# Editing a minibinder against a chagasin domain protein

The target is a proteinase inhibitor I42 chagasin domain-containing protein from Alphaproteobacteria.

Target sequence: MRAWFVALALICAGPMAMAQTTPLAAPSPEGAIRVAASQDGEMVHAPVGSAIALELQATASTGTSWSVAQKPDNLGEPTQLSGPTSQNAGGRPLLGAPRWQVFVFDVSAAGGGPLVLEKKGRDGAVVETFTINVMAH

Starting binder: PPPPSPADAAELAELRRRFYEYVRRYANSGFRNGLMYEYSYYYKRLKAARSAAEFLRWEREFLRRFGRLLQ

Computed backbone of the complex, before any changes:
């Protein structure tokens, strides 16, 4: 009887490659007071003469976007900035990923109140809300 | 956890619509700074509620404190 020597080729596949997306920072102006989405419902203190940047995200493929629902009188009309939230290993934005929707408000006077934004779908229905209470000094 | 039934989903959607209305009414109320911290406490809990029962418990306390302000 001949002994069969079966060489088992072990294919050493390394651990599965880690996620190949790189998070990208919101395109907020330098020096602005950055407000993250996780600060929903919080107080935001700001000096008069500063800017507040709300760093929100929306997915354009779902037809949703943020808009200002109510703003205190001591804030200017917002400037909106957009940008990708991530990029793939080739440095390109990841298609279908959320995009930044940054709202920048100048703080023109002391005081404040609620700043309310709403995410609406294509039919105009509110699907999410974001609120901070602005306290300018 | 299993997905809510269609009836449960409809109840949660109605609660979410009521929540958005409270947020808008608060923003229009002529709010004073002294109330912002207390409002924020209820806002976070109402928004984070994962069941109708949890929402209704927080709503009851919220309306006890803010119901007249939001008229």
């Amino acid at each position: 009887m001949r002994a069969w020597f079966v060489a088992l080729a072990l294919i050493c596949a390394g651990p599965m490659a880690m996620a190949q997306t790189t998070p990208l920072a919101a395109p907020s102006p330098e020096g602005a007071i950055r407000v993250a989405a996780s600060q929903d419902g919080e107080m935001v203190h700001a000096p008069v003469g500063s800017a507040i940047a709300l760093e929100l995200q929306a997915t354009a493929s779902t037809g949703t976007s943020w808009s200002v629902a109510q703003k205190p009188d001591n804030l200017g009309e917002p400037t909106q900035l957009s940008g990708p939230t991530s990029q793939n290993a080739g440095g390109r934005p990841l298609l279908g990923a959320p995009r930044w929707q940054v709202f920048v408000f100048d703080v023109s006077a002391a005081g404040g109140g609620p700043l309310v934004l709403e995410k609406k779908g294509r039919d105009g229905a509110v699907v999410e809300t974001f609120t901070i209470n602005v306290m300018a000094h | 956890p299993p997905p809510p039934s269609p009836a449960d989903a409809a109840e949660l959607a109605e609660l979410r619509r009521r929540f958005y209305e409270y947020v808008r009414r608060y923003a229009n109320s002529g709010f004073r700074n002294g109330l912002m911290y207390e409002y924020s406490y209820y806002y976070k809990r109402l928004k984070a509620a994962r069941s109708a029962a949890e929402f209704l418990r927080w709503e009851r306390e919220f309306l006890r404190r803010f119901g007249r302000l939001l008229q």

All structures and effects on binding here are a prediction model's best guesses, not measurements.

Trial 1. The starting binder is our working design, and the edits are R24Y+S29E. Both sit in its first helix, where R24 forms a salt bridge with target E118, close to the like-charged K120, and S29 has no steady contact. The predicted consequence for complex formation is a large loss. The variant cannot be placed reliably on the target. Tyrosine lacks the positive charge that pairs with E118, a likely cause, although S29E may contribute.

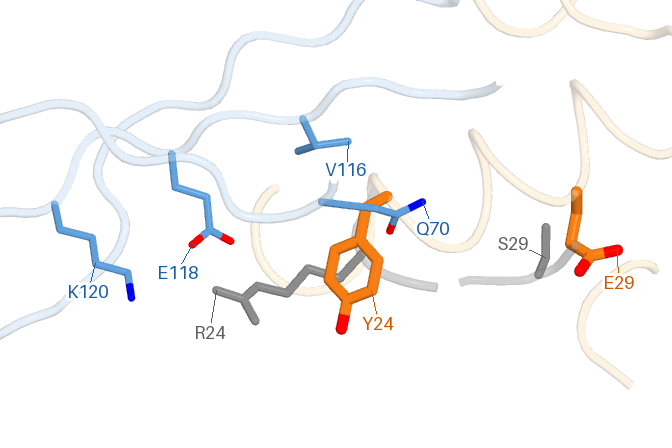
R24Y+S29E with target Q70, V116, E118 and K120; in close-ups, old side chains are gray, new ones orange and target residues blue. Throughout, dashed lines are the polar contacts of just the one model drawn; the text follows the consensus of the predictions, so the two can differ.

Trial 2. R24Y+Y39F replaces the same arginine, along with a second-helix tyrosine that has no regular partner on the target. Compared with the working design, the pair produces much looser predicted binding. Again no trustworthy pose emerges. Y39F removes only a hydroxyl, so suspicion falls on the shared edit, R24Y.

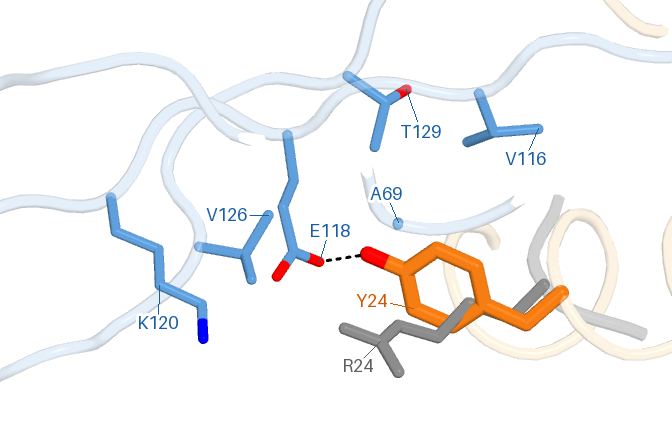
R24Y with target V116, E118, K120 and T129.

Trial 3. R24Y+M36L combines the arginine replacement with an edit in the second helix, where M36 rests against target M43, N133 and M135. The pair is predicted to be strongly affinity-reducing. Its position on the target is uncertain. Leucine is shorter and more branched than methionine, but with R24Y present we cannot judge its fit.

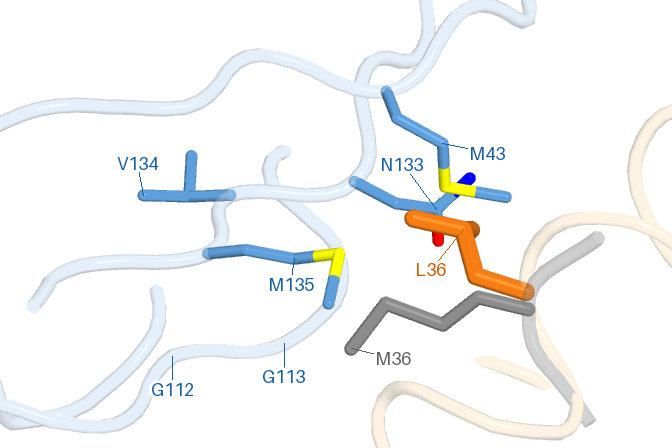
M36L, overlaid on the earlier pose, with target M43, N133 and M135.

Trial 4. F19Y+R24Y adds a hydroxyl to F19, a first-helix ring lying against target T129, and replaces the partner of target E118. Judged against the working design, it confers greatly diminished binding in the prediction. There is no dependable complex to inspect. R24Y has now fared alike with several different companions, which makes it the simplest explanation.

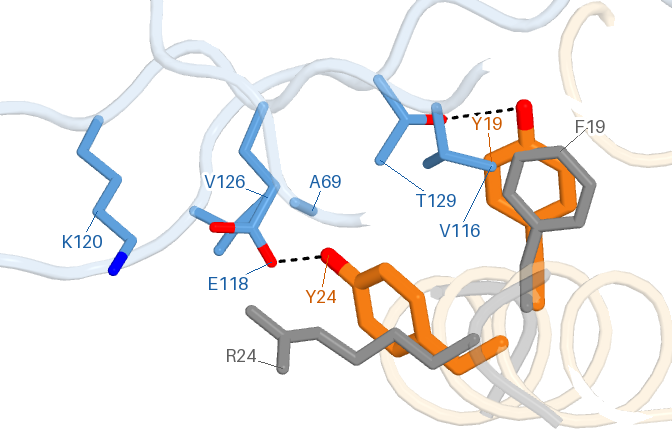
F19Y+R24Y with target V116, E118, K120 and T129.

Trial 5. R24E+N33D reverses the charge facing target E118 and places an acid at N33, a second-helix residue with no consistent contact. The pair is predicted to weaken binding severely. Neither new side chain engages the target, and binder Y43 loses its packing on target T129 and a hydrogen bond to T131. Glutamate could in principle pair with target K120, but no such bridge appears. Repulsion from E118 probably matters more.

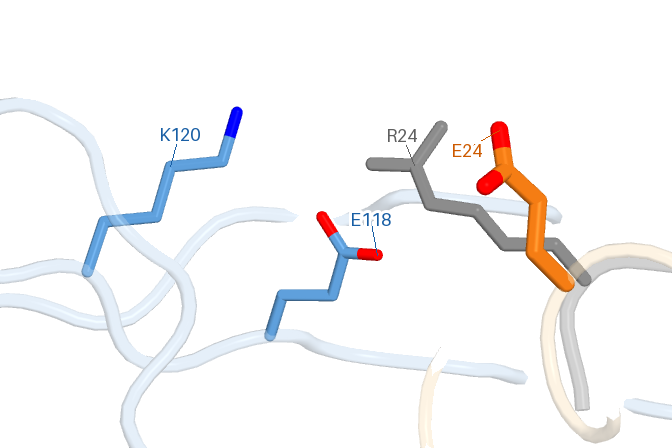
R24E with target E118 and K120.

Trial 6. M36F+Y43W enlarges two second-helix residues. M36 touches target M43, N133 and M135, while Y43 lies against D40, G41, T129 and T131 and hydrogen-bonds to D40 and T131, including the latter's backbone. The computed effect on complex formation is a large loss.

F36 finds target G41, E42, T131, I132 and N133, but W43 holds no steady contact. Binder F31 and S40 gain packing, while F19 and V23 lose theirs. Tryptophan is bulkier and lacks tyrosine's hydroxyl, so it may fit this polar site poorly, though the trial does not separate the edits.

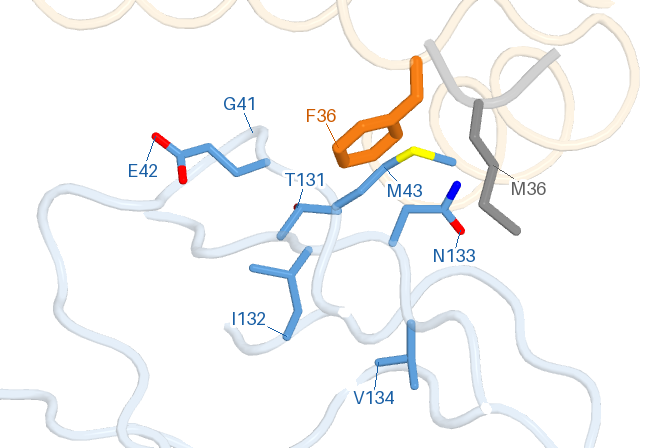
M36F with target G41, E42, M43, T131, I132 and N133.

Trial 7. Y20W+R24E alters neighbouring turns of the first helix. Y20 lies along target V126, V127, E128 and T129 and hydrogen-bonds to the V127 backbone, while R24 pairs with E118. Relative to the working design, the edits produce far looser modelled binding. No reliable arrangement is found. Either the missing hydroxyl or the reversed charge could be responsible.

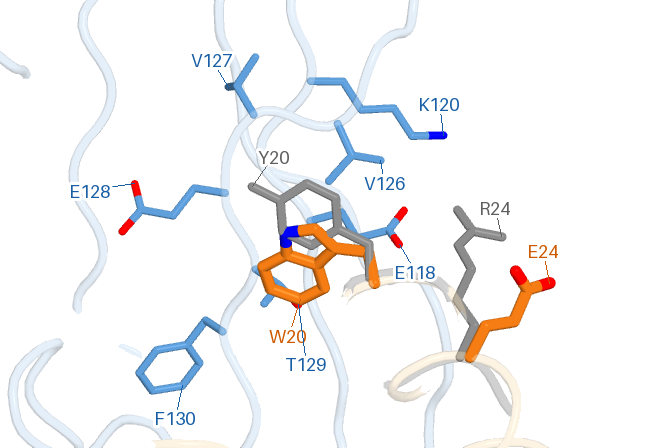
Y20W+R24E, overlaid on the earlier pose, with target E118, K120 and V126 to T129.

Trial 8. A27S+Y43T edits both interface helices. A27 sits against target Q70 and P114, and Y43 bridges the target's D40 loop and T131 strand. We class the pair as strongly affinity-reducing in the prediction. The binder's placement is unresolved. Threonine keeps a hydroxyl but is probably too short to span that gap, and serine adds polarity beside a nonpolar proline ring.

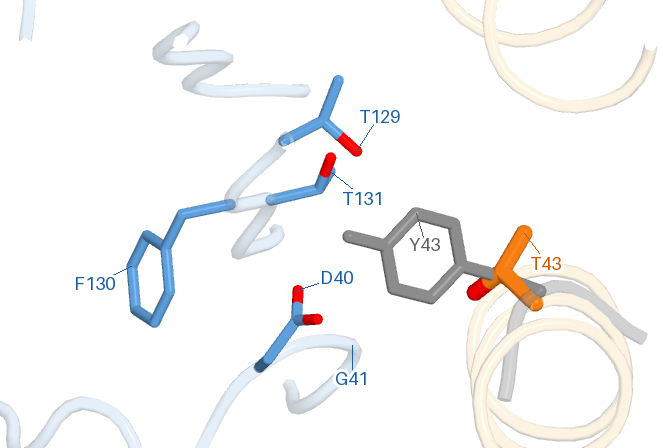
Y43T with target D40, G41, T129 and T131.

Trial 9. M36N+Y37F changes adjacent residues that both lean on target M43, with M36 also reaching N133 and M135. Set against the working design, the pair is expected to confer much poorer binding. The model offers no credible pose. A short polar amide is plausibly a poor partner for the target's methionines, although the hydroxyl lost from Y37 may matter too.

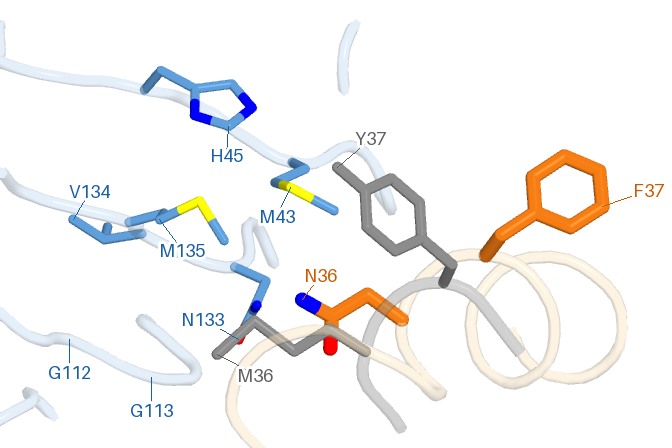
M36N+Y37F with target M43, N133 and M135.

Trial 10. R24Y+Y43S replaces the salt-bridging partner of target E118 and the tyrosine that hydrogen-bonds to target D40 and T131. This greatly weakens predicted binding. The complex is too uncertain to read. Serine has neither tyrosine's reach nor its flat surface, but R24Y could account for the result without it.

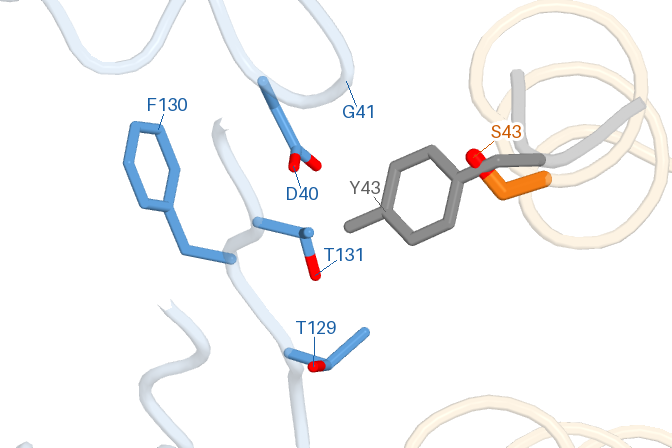
Y43S, overlaid on the earlier pose, with target D40, G41, T129 and T131.

Trial 11. Y20Q+R24F exchanges the ring lying along target V126 to T129 for an amide, and the arginine facing target E118 for a ring. The modelled consequence for the complex is a heavy loss. No binding position can be trusted. Phenylalanine, like tyrosine and glutamate, offers E118 no positive charge, and glutamine probably covers less of the strand than Y20 does.

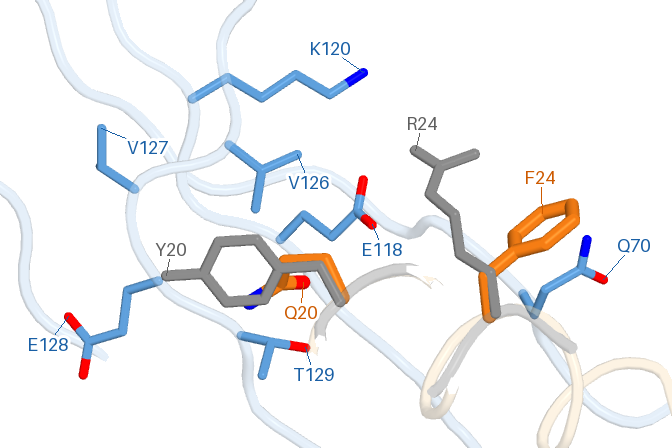
Y20Q+R24F, overlaid on the earlier pose, with target E118, K120 and V126 to T129.

Trial 12. Y20M+N33S replaces the tyrosine bonded to the backbone of target V127, together with the uninvolved N33. Compared with the working design, it yields much looser computed binding. M20 still touches target V126 and E128 but loses V127, T129 and the hydrogen bond, while S33 stays out of contact. Hydrophobic bulk alone therefore seems insufficient at position 20. Binder R24 is no longer close to target K120, but any relief of repulsion does not compensate.

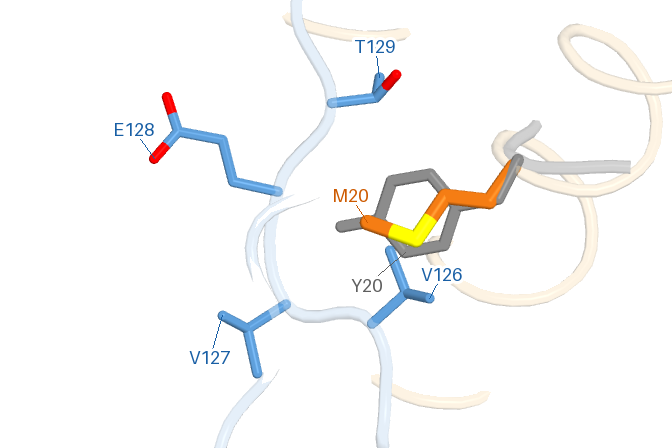
Y20M with target V126, V127, E128 and T129.

Trial 13. A27T+S40R enlarges two small residues: A27, against target Q70 and P114, and S40, a second-helix serine hydrogen-bonded to the backbone of target G41. The prediction marks the pair as strongly affinity-reducing.

T27 touches target P114 and T131, and R40 lies on G41 and E42 without the serine's hydrogen bond. Binder R24 gains target A69, but F19 and V23 lose their packing and Y20 its bond to V127. The added bulk may push the first helix out of position.

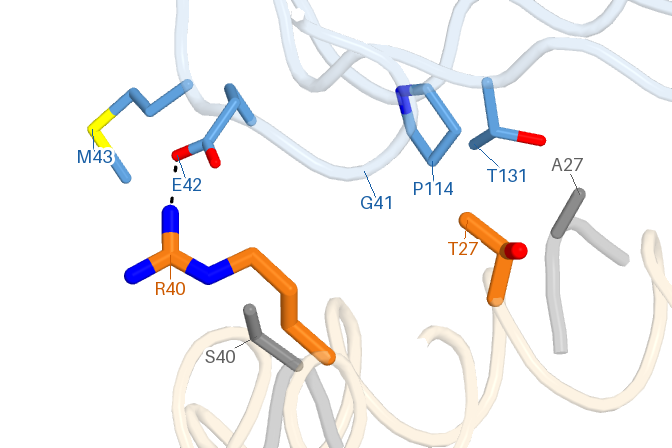
A27T+S40R, with the old binder overlaid on the new pose, beside target G41, E42, P114 and T131.

Trial 14. R32N+N33E edits the loop between the interface helices and the start of the second helix. Neither old residue steadily touches the target. Judged against the working design, the pair confers improved predicted binding, and it is carried forward.

E33 now rests on target M135, presumably through the nonpolar stem of its side chain, while N32 makes no steady contact. Binder R24 also ceases to crowd target K120. Reaching M135 may help, but neither edit is tested alone.

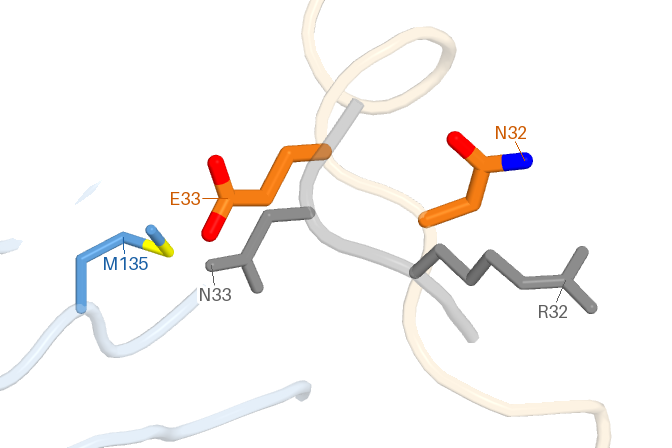
R32N+N33E with target M135.

Trial 15. V23L+Y39F lengthens V23, which sits in the first helix against target V116, and removes the hydroxyl from Y39, which lacks a steady target contact. The pair is predicted to weaken binding greatly, so the trial 14 design stays.

L23 touches target V116, T129 and T131, and binder M36, S40 and Y43 pick up contacts. However, F19 leaves target T129, and Y20 loses both its packing and its hydrogen bond at V127. Leucine may wedge the helix off the strand, so new contacts need not mean a better fit.

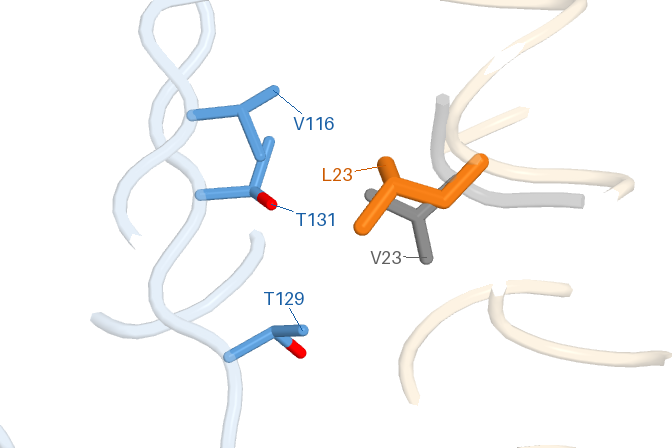
V23L with target V116, T129 and T131.

Trial 16. F31Y+L70V adds a hydroxyl to loop residue F31, which in the working design lies on target G113 and P114, and shortens L70, a third-helix residue with no regular target contact. The predicted consequence for complex formation is a gain, and both edits are kept.

Y31 lies along target G111, G112 and G113, while V70 remains out of contact. Glycines leave their backbone exposed, which may suit a flat ring with a polar tip. An indirect contribution from L70V cannot be excluded.

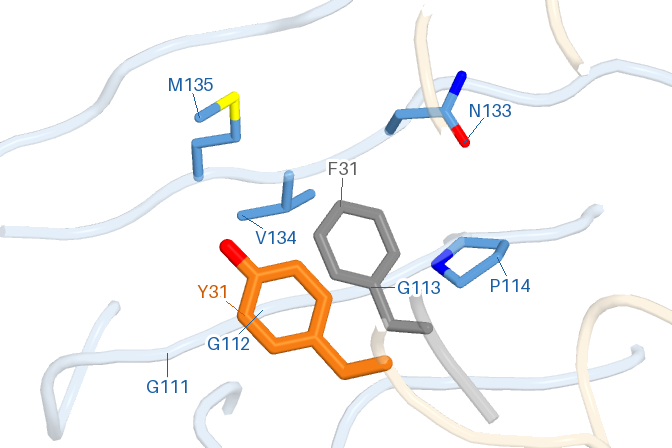
F31Y with target G111, G112, G113 and P114.

Trial 17. V23L+A27M enlarges the first-helix residues that face target V116, Q70 and P114. Against the working design, this produces far looser predicted binding, and the edits are dropped. The variant has no reliable pose. Together with trials 13 and 15, this suggests that the helix lies too close to the target's strands to accept more bulk.

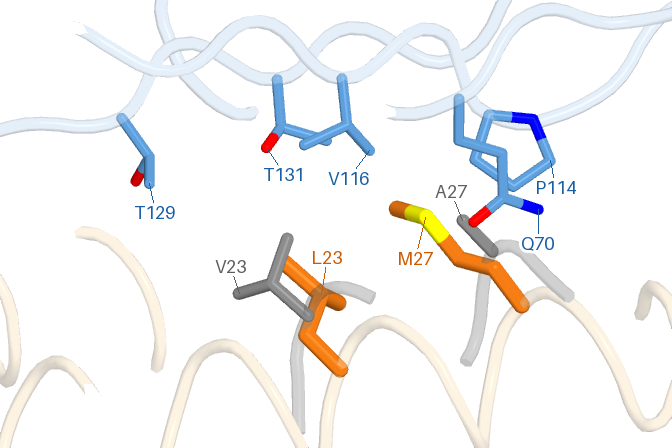
V23L+A27M with target Q70, P114, V116, T129 and T131.

Trial 18. E33P+M36F changes E33, which touches target M135, and M36, which touches target M43, N133 and M135. The pair is predicted to be affinity-enhancing, and it joins the working design.

P33 keeps the M135 contact, and proline is often comfortable at the start of a helix. F36 spreads over target G41, E42, M43 and N133. M36F also appeared in trial 6, so that loss more likely came from Y43W, although the surrounding sequence differs. The present gain cannot be assigned to either edit alone.

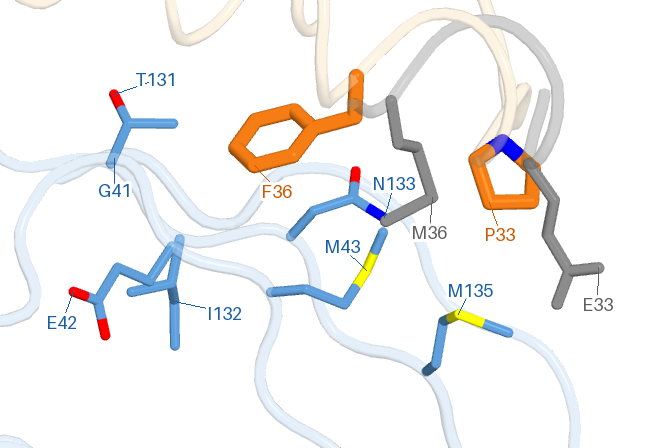
E33P+M36F with target G41, E42, M43, N133 and M135.

This last working design is the best overall. It differs from the start by F31Y+R32N+N33P+M36F+L70V, has a confidently modelled interface, and is predicted to bind far better.

Final binder: PPPPSPADAAELAELRRRFYEYVRRYANSGYNPGLFYEYSYYYKRLKAARSAAEFLRWEREFLRRFGRLVQ

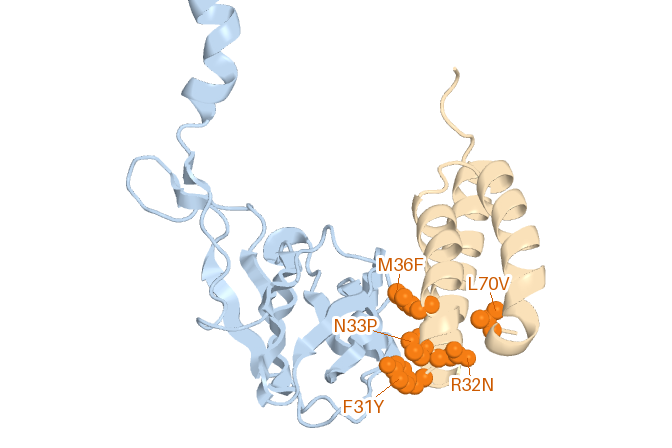
The final complex, with the target pale blue, the binder pale orange and side chains that differ from the start as orange spheres.

What does this target want from a binder? Since every trial pairs two edits, preferences at single positions are inferences. The predictions favor keeping Y20 and Y43, whose rings lie on the target's V127 to T131 strand while hydrogen-bonding to its backbone, with Y43 also reaching target D40. They favor a positive charge at 24, where arginine pairs with target E118. Binder K47 supplies further salt bridges, to target D40 and E128, although it is never varied. Where the helices approach closely, small residues are favored: V23 against target V116, A27 against Q70 and P114, and S40 at the G41 backbone.

The predicted gains come with edits around the binder's loop and the start of its second helix. Here the favored set is tyrosine at 31 along the target's glycines, proline at 33 against M135, and phenylalanine at 36 over M43 and N133. The predictions argue against aromatic or acidic residues at 24, replacing the tyrosines at 20 and 43, a short polar residue at 36, and extra bulk at 23, 27 or 40.